A nanobody against a Leptospira RHS repeat protein

An arginine projects from one of the strands of this target, an RHS repeat protein from Leptospira, and meets the starting nanobody in two ways: it forms a salt bridge with a CDR1 aspartate and packs against a CDR3 phenylalanine.

Target sequence: MIQNIYNEEKKQIASTKFEYDGKGKLLTRTNVQGEQERKNQLNYGSKSQLQSFTFHVKQNNKWELQKTHELIYK

Starting nanobody: QVQLVESGGGLVRPGGSLRLSCAASGSIFGFYDMGWYRQAPGKQRELVARIYIDDYTDYADSVKGRFTISRDNAKNAVYLQMNSLKPEDTAVYYCNAEPFDPRGPSYWGQGTQVTVSS

Folding the sequences together gives this model.
């Protein structure tokens, strides 16, 4: 699934791609904004419960991890 | 369910500043990209600024360098700092929450009026 983002002059300024597994769980969101590419990955546990997501930026043709957000369930 | 309430709008002279706030009921951290949109009379609603869940930001060209979007996850709030205001910035400003998974619902606030005039 792809979403395109436009400025007030109707010029496309971003594109977001969503990737799902065969069971319909969201795995990856990839954003392209100008020359920058960013990726967010969702990490699931053994019971398919979302445990964390990781944020990456493409630098020198490689994905570099920027931060991880862990979800805490009470 | 997310409820969004904007505040901070008002009347200001050209060159002035305003700070808009958007308070959210429920957690927006990690599940929503947040945005500010505006709609002037007779015009379509347009994106002003967006802050993604990874804190990356986008701005409309007409506001770059003048407006700054920010988020405080501890307070469950999003802000728009508006500097060097111009009459063409006059509009109703709406807070928006877009789910990380686009198959979920979007949420909108009721809007707050910003008027820039002499």
């Amino acid at each position: 699934m792809i979403q395109n983002i436009y400025n007030e002059e109707k010029k496309q300024i971003a594109s977001t791609k969503f990737e799902y597994d065969g069971k319909g769980k969201l795995l990856t969101r990839t954003n392209v904004q100008g020359e920058q590419e960013r990726k967010n990955q969702l990490n699931y546990g053994s019971k398919s419960q979302l445990q964390s997501f990781t944020f990456h930026v493409k630098q020198n043709n490689k994905w570099e991890l920027q931060k991880t957000h862990e979800l805490i369930y009470k | 369910q997310v409820q969004l309430v904007e505040s901070g709008g008002g009347l200001v002279r050209p060159g002035g500043s305003l700070r808009l706030s958007c308070a959210a009921s429920g957690s927006i951290f990690g599940f929503y990209d947040m945005g500010w949109y505006r709609q002037a009379p007779g015009k379509q609603r347009e994106l002003v600024a967006r802050i993604y869940i990874d804190d990356y930001t986008d701005y409309a060209d007409s506001v770059k360098g003048r407006f700054t979007i920010s988020r405080d996850n501890a307070k469950n709030a999003v802000y728009l700092q508006m500097n060097s205001l111009k009459p063409e910035d006059t509009a109703v400003y709406y807070c928006n929450a877009e789910p990380f998974d686009p198959r979920g619902p979007s949420y909108w606030g009721q809007g707050t009026q910003v008027t820039v005039s002499s």

That arginine is target Arg29. Numbering runs sequentially along each chain, without an antibody scheme. All structures and binding effects here are computed, and it would take experiments to confirm them. Each variant is compared with the parent sequence, meaning the best design up to that point.

We begin in CDR1 with F31W, where the binder's phenylalanine only grazes target Leu50. Predicted binding is about the same, so the parent sequence stands. The tryptophan lies against target Leu50, Phe53 and Leu71, but binder Phe29 leaves target His69, and the gain and loss may cancel.

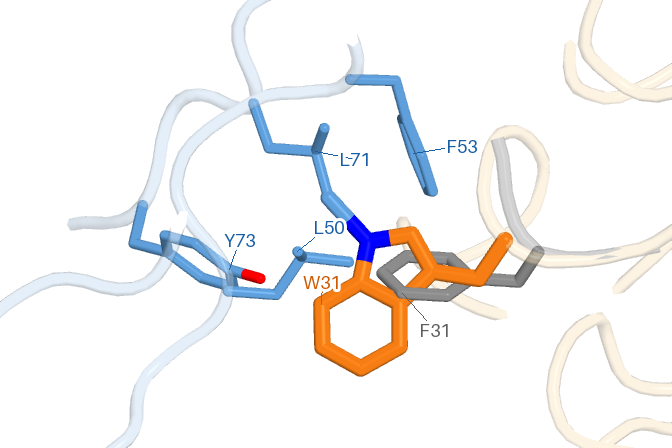
F31W beside target Leu50, Phe53, Leu71 and Tyr73, with the old side chain gray, the new one orange and target residues blue. Throughout, dashed lines are the polar contacts of just the one model drawn; the text counts only contacts that most of the models share.

F29V changes the CDR1 ring that rests on target His69. This variant is expected to be a weaker binder. Valine finds no lasting contact, probably because it is too short to reach the histidine.

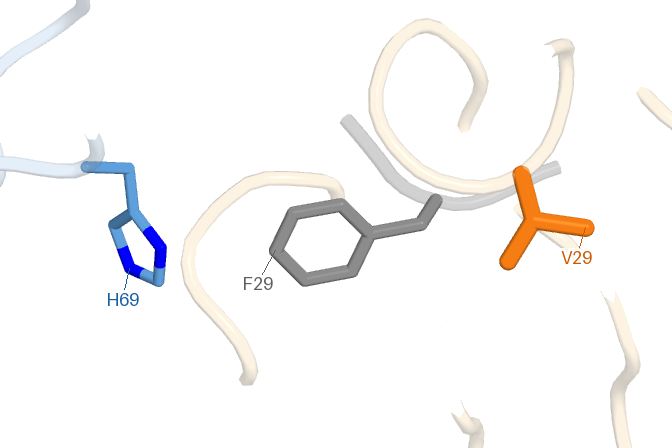
F29V with target His69.

Y52R and D54S come together in CDR2. Binder Tyr52 brushes target Arg29, Asn31, Gln33 and Arg38, while binder Asp54 pairs with target Arg38, hydrogen-bonds to Asn40 and touches Phe55. A much weaker binder is expected. No reliable bound structure emerges, so there are no new contacts to inspect. Adding a positive charge and removing a negative one beside two target arginines is a plausible cause.

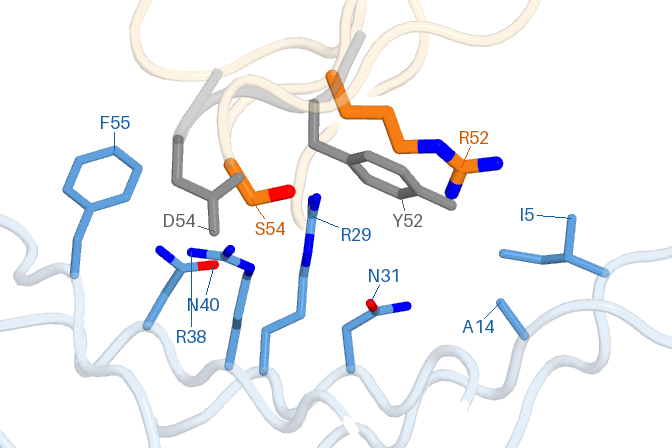
Y52R and D54S with target Arg29, Asn31, Arg38, Asn40 and Phe55.

In CDR3, F100L replaces a ring lying against target Leu26, Arg29, Asn40 and Leu42. The variant is expected to be a stronger binder and becomes the parent sequence. Leucine keeps target Arg29 and reaches target Phe53. It has fewer partners, so the advantage may lie in how comfortably the smaller side chain fits.

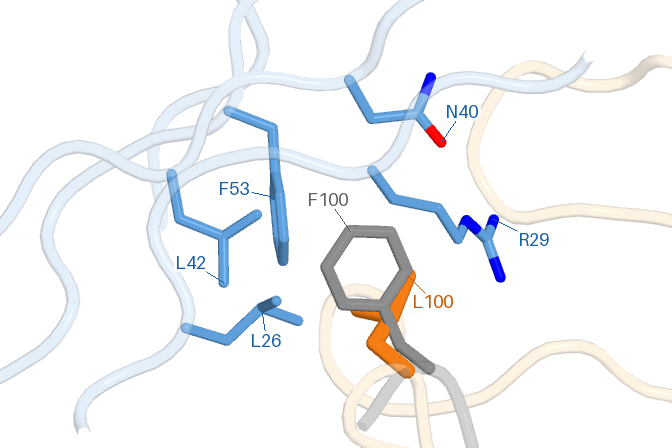
F100L among target Leu26, Arg29, Asn40, Leu42 and Phe53.

I53F enlarges a CDR2 side chain that touches target Asn40, Phe53 and Phe55. The prediction is a weaker binder, and isoleucine stays. The ring meets target Arg29, Asn40 and Phe53, while binder Leu100 loses both its partners and binder Asp101 leaves target Leu26. In this setting the ring seems to compete with CDR3 for space.

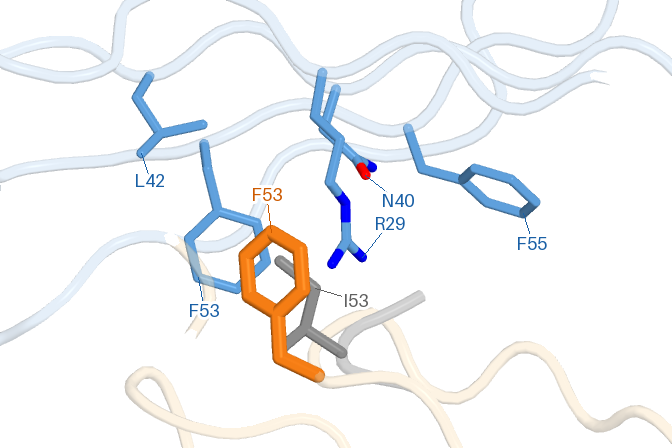
I53F with target Arg29, Asn40, Phe53 and Phe55.

Further along CDR2, Y56M replaces a tyrosine that hydrogen-bonds to target Gln36 and leans on both Gln36 and Arg38. It is expected to give a weaker binder. Methionine retains only Arg38, and binder Leu100 slips off target Phe53; either loss could contribute.

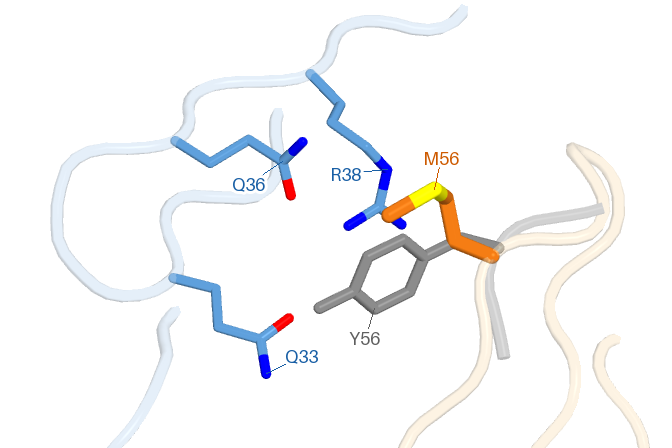
Y56M beside target Gln33, Gln36 and Arg38.

The next variant combines F31W with D58L. Binder Phe31 now sits against target Leu50, Leu71 and Tyr73, whereas Asp58 in CDR2 hardly reaches target Gln33. A stronger binder is expected, and both mutations are carried forward. Trp31 keeps the same partners, while Leu58 settles onto target Ile5, Ile13, Ala14 and Gln33. Binder Arg50 also gains target Ile5, and the backbone of binder Thr57 bonds to Gln33. Covering this largely nonpolar patch is the likelier explanation, since F31W alone was neutral, though in an earlier parent sequence.

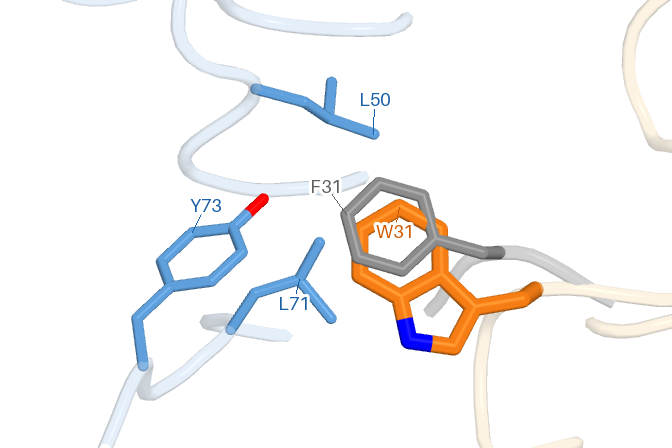
F31W with target Leu50, Leu71 and Tyr73.

I28T is then paired with I53F. Ile28 in CDR1 has no persistent target contact, and binder Ile53 touches target Phe53 and Phe55. This combination is expected to be a stronger binder and becomes the parent sequence. Thr28 likewise has no steady partner. The new ring now lies against both target phenylalanines without displacing binder Leu100, and binder Trp31 gains target Phe53. An aromatic cluster may explain the contrast with the earlier I53F, but a contribution from I28T cannot be excluded.

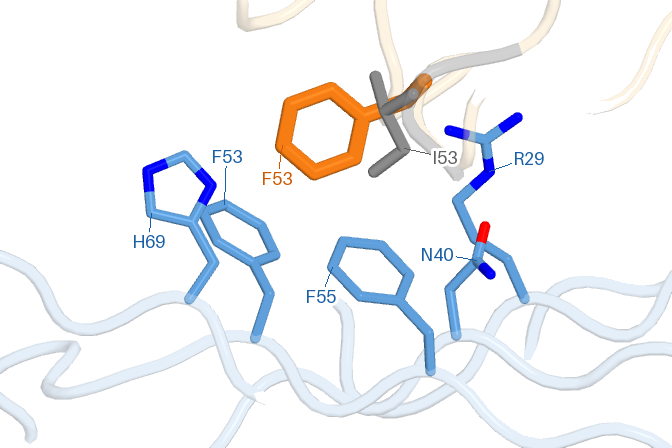
I53F among target Arg29, Asn40, Phe53, Phe55 and His69.

Y56F and P102E alter two loops. Binder Tyr56 rests on target Gln36 and Arg38, and Pro102 in CDR3 on target Met1, Gln3 and Phe18. The pair is expected to make a weaker binder. Phe56 adds target Val57, and Glu102 trades Gln3 for a hydrogen bond to target Tyr20. These contacts do not explain the decline, although losing proline's rigidity might.

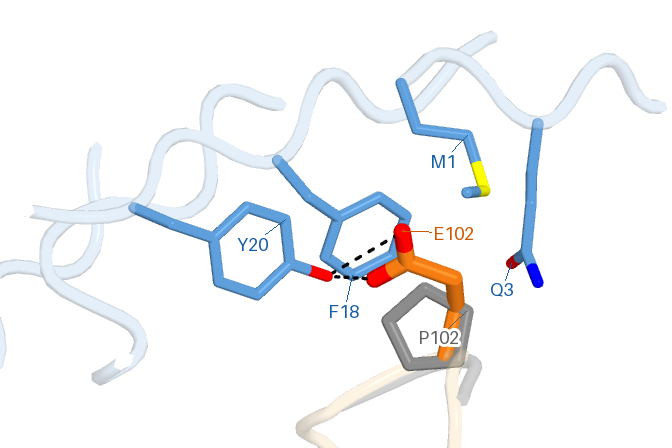
P102E with target Met1, Gln3, Phe18 and Tyr20.

D101N neutralizes a CDR3 aspartate that hydrogen-bonds to target Tyr20 and touches target Leu26. An about equally strong binder is expected, and the parent sequence is retained. Asparagine makes both contacts, suggesting that the charge matters little here.

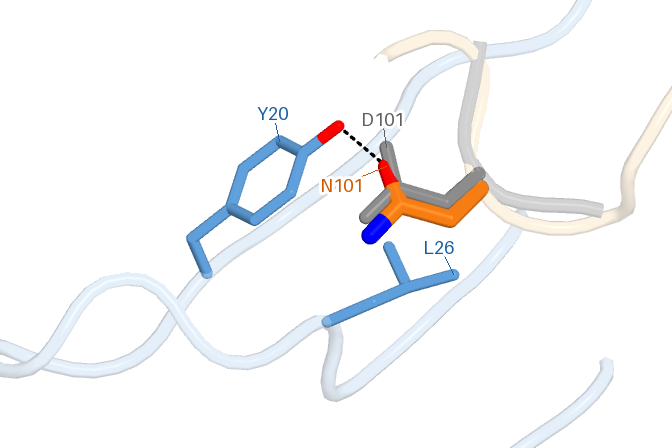
D101N beside target Tyr20 and Leu26.

D55W and Y56Q change neighbours in CDR2, where Asp55 skims target Lys67 and Tyr56 lies on target Gln36 and Arg38. Expected binding is essentially unchanged, and neither is kept. Trp55 reaches target His69 and Gln56 touches target Arg38 and Phe55, but binder Phe53 and Asp54 both leave Phe55. It looks like an even exchange.

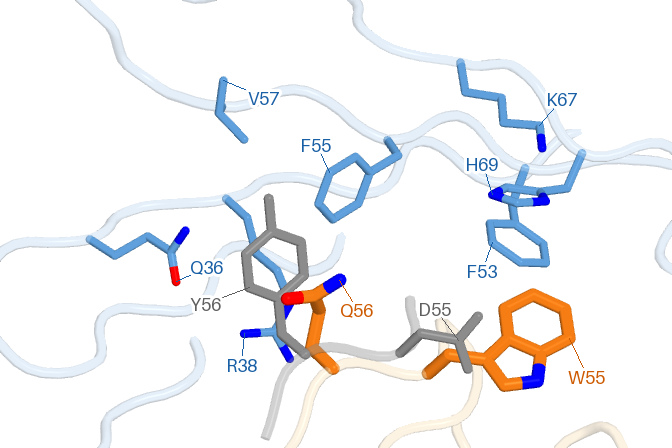
D55W and Y56Q with target Gln36, Arg38, Phe55, Lys67 and His69.

Y52R and Y56R replace both CDR2 tyrosines, the first now hydrogen-bonded to target Asn31 and the second against target Gln36 and Arg38. This variant is expected to be a far weaker binder. Both arginines find hydrogen bonds, but binder Arg52 sits near target Arg29 and binder Arg56 near target Arg38. Charge repulsion probably outweighs the new bonds.

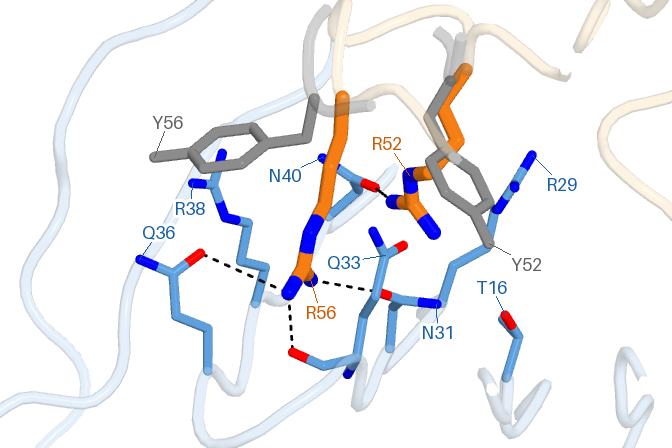
Y52R and Y56R among target Arg29, Asn31, Gln33, Gln36, Arg38 and Asn40.

F53S comes with L58I. Binder Phe53 contacts target Phe53 and Phe55, and binder Leu58 covers target Ile5, Ile13, Ala14 and Gln33. The expectation is a much weaker binder. Serine bonds to target Arg29 but gives up Phe55, isoleucine loses Ile13 and Ala14, and the backbone bond from binder Thr57 disappears. Thinner nonpolar packing at either site could be responsible.

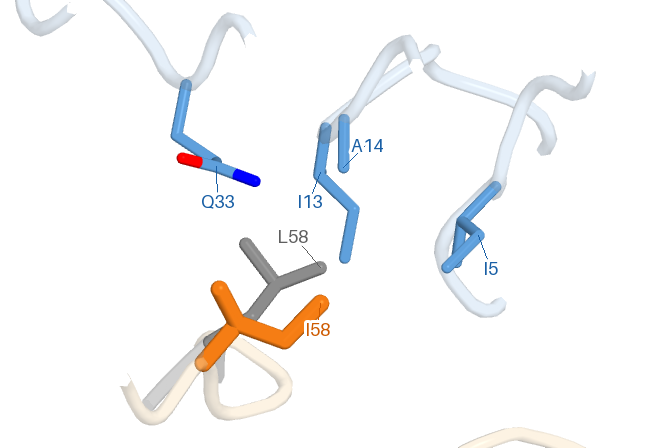
L58I with target Ile5, Ile13, Ala14 and Gln33.

R103L replaces a CDR3 arginine that lies on target Tyr20 and hydrogen-bonds to the backbone of target Gly24. A weaker binder is predicted. Leucine touches target Met1 and Tyr20, but its side chain cannot donate that hydrogen bond, which is probably the cost.

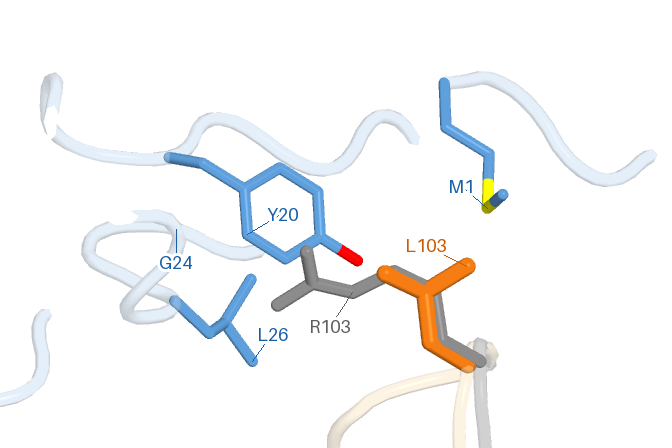
R103L beside target Met1, Tyr20, Gly24 and Leu26.

With D55G and Y56F, we return to the binder's light touch on target Lys67 and its packing against target Gln36 and Arg38. The variant is expected to be a weaker binder. Gly55 has no stable partner, and although Phe56 adds target Gln33, binder Phe53 and Asp54 lose target Phe55. Glycine may loosen the loop, but the missing tyrosine hydroxyl could matter too.

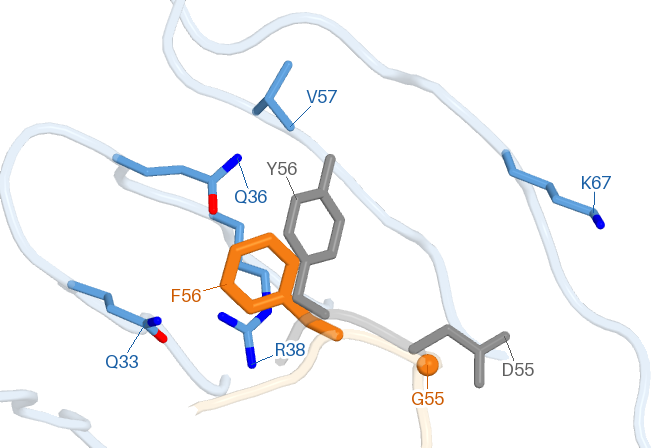
D55G and Y56F with target Gln33, Gln36, Arg38 and Lys67.

F53L changes only the binder ring that meets target Phe53 and Phe55. It is expected to yield a far weaker binder. Leucine touches the same pair, but binder Asp54 loses its hydrogen bond to target Asn40. A flat ring may fit this spot better and help position its neighbour.

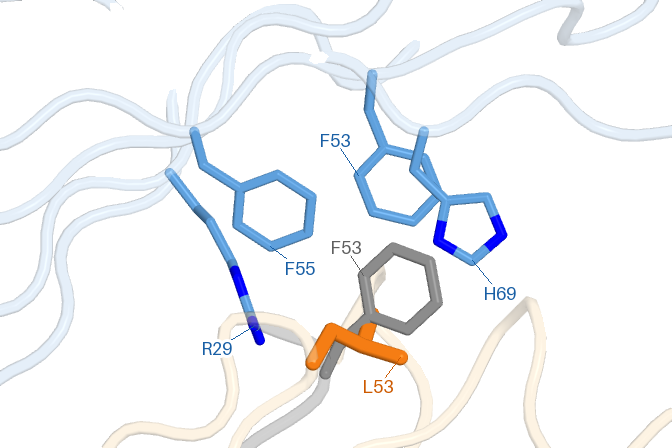
F53L among target Arg29, Phe53, Phe55 and His69.

D33Y replaces the CDR1 aspartate that forms the salt bridge with target Arg29. A much weaker binder is expected. Tyrosine lies along Arg29 and bonds to target Asn40, while binder contacts with target Leu50 and Ile5 are lost elsewhere. Packing on this arginine seems a poor substitute for balancing its charge.

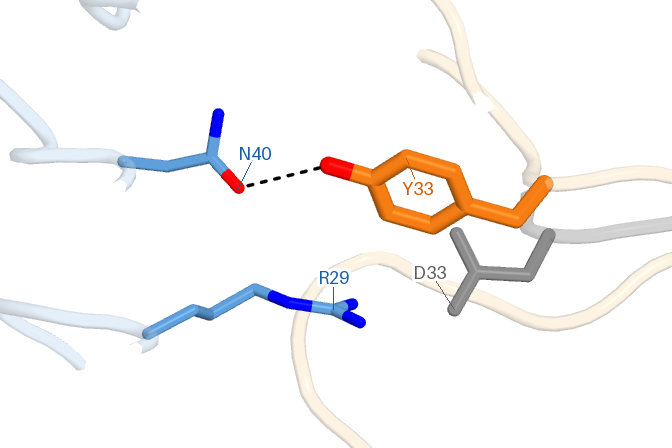
D33Y with target Arg29 and Asn40.

F53V puts a small branched side chain in place of the binder's ring on target Phe53 and Phe55. The variant is expected to be a weaker binder and is not kept. Valine reaches both partners but presumably covers less of them. Why it suffers less than leucine is uncertain, though binder Asp54 does keep its hydrogen bond here.

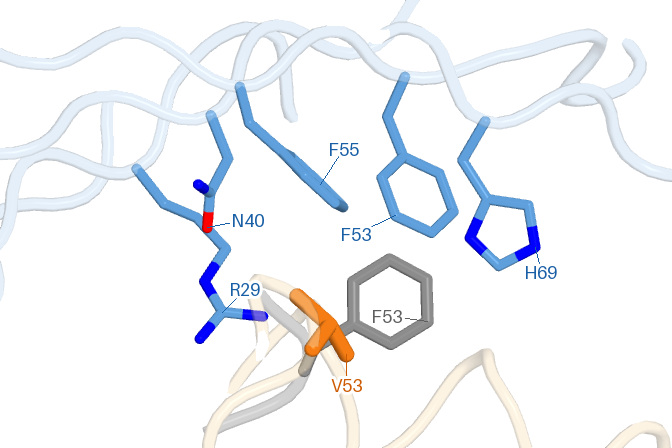
F53V beside target Arg29, Asn40, Phe53 and Phe55.

The best design overall carries I28T, F31W, I53F, D58L and F100L. It is expected to be a far stronger binder than the starting nanobody, and its interface is predicted with confidence.

Final sequence: QVQLVESGGGLVRPGGSLRLSCAASGSTFGWYDMGWYRQAPGKQRELVARIYFDDYTLYADSVKGRFTISRDNAKNAVYLQMNSLKPEDTAVYYCNAEPLDPRGPSYWGQGTQVTVSS

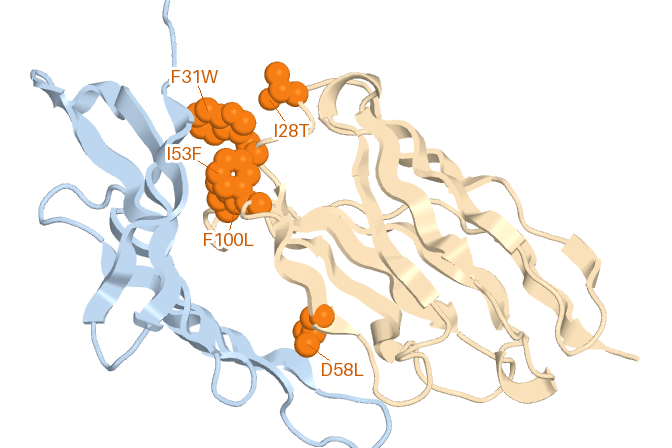
The final complex, with the target pale blue, the binder pale orange and side chains that differ from the start as orange spheres.

The predictions favor a binder that answers the target's arginines with acids, Asp33 for target Arg29 and Asp54 for target Arg38, though only the former was tested alone. Around these salt bridges they favor nonpolar side chains: Leu58 on the target's Ile5, Ile13 and Ala14 patch, Leu100 against target Arg29 and Phe53, and an aromatic residue at binder position 31 near target Leu50 and Leu71. At binder position 53, phenylalanine does better than leucine or valine in the final setting, but it did worse than isoleucine earlier, so its value appears to depend on the rest of the binder.

In CDR3, the predictions favor Arg103 for the backbone of target Gly24 and accept either aspartate or asparagine at position 101 for target Tyr20. Binder Tyr52, Tyr56 and Pro102 are reasonable to retain, although much of that evidence comes from paired mutations. They argue against placing positive charges at binder positions 52 and 56, giving up the salt bridge to target Arg29, and adding contacts at the price of pushing another loop off the target.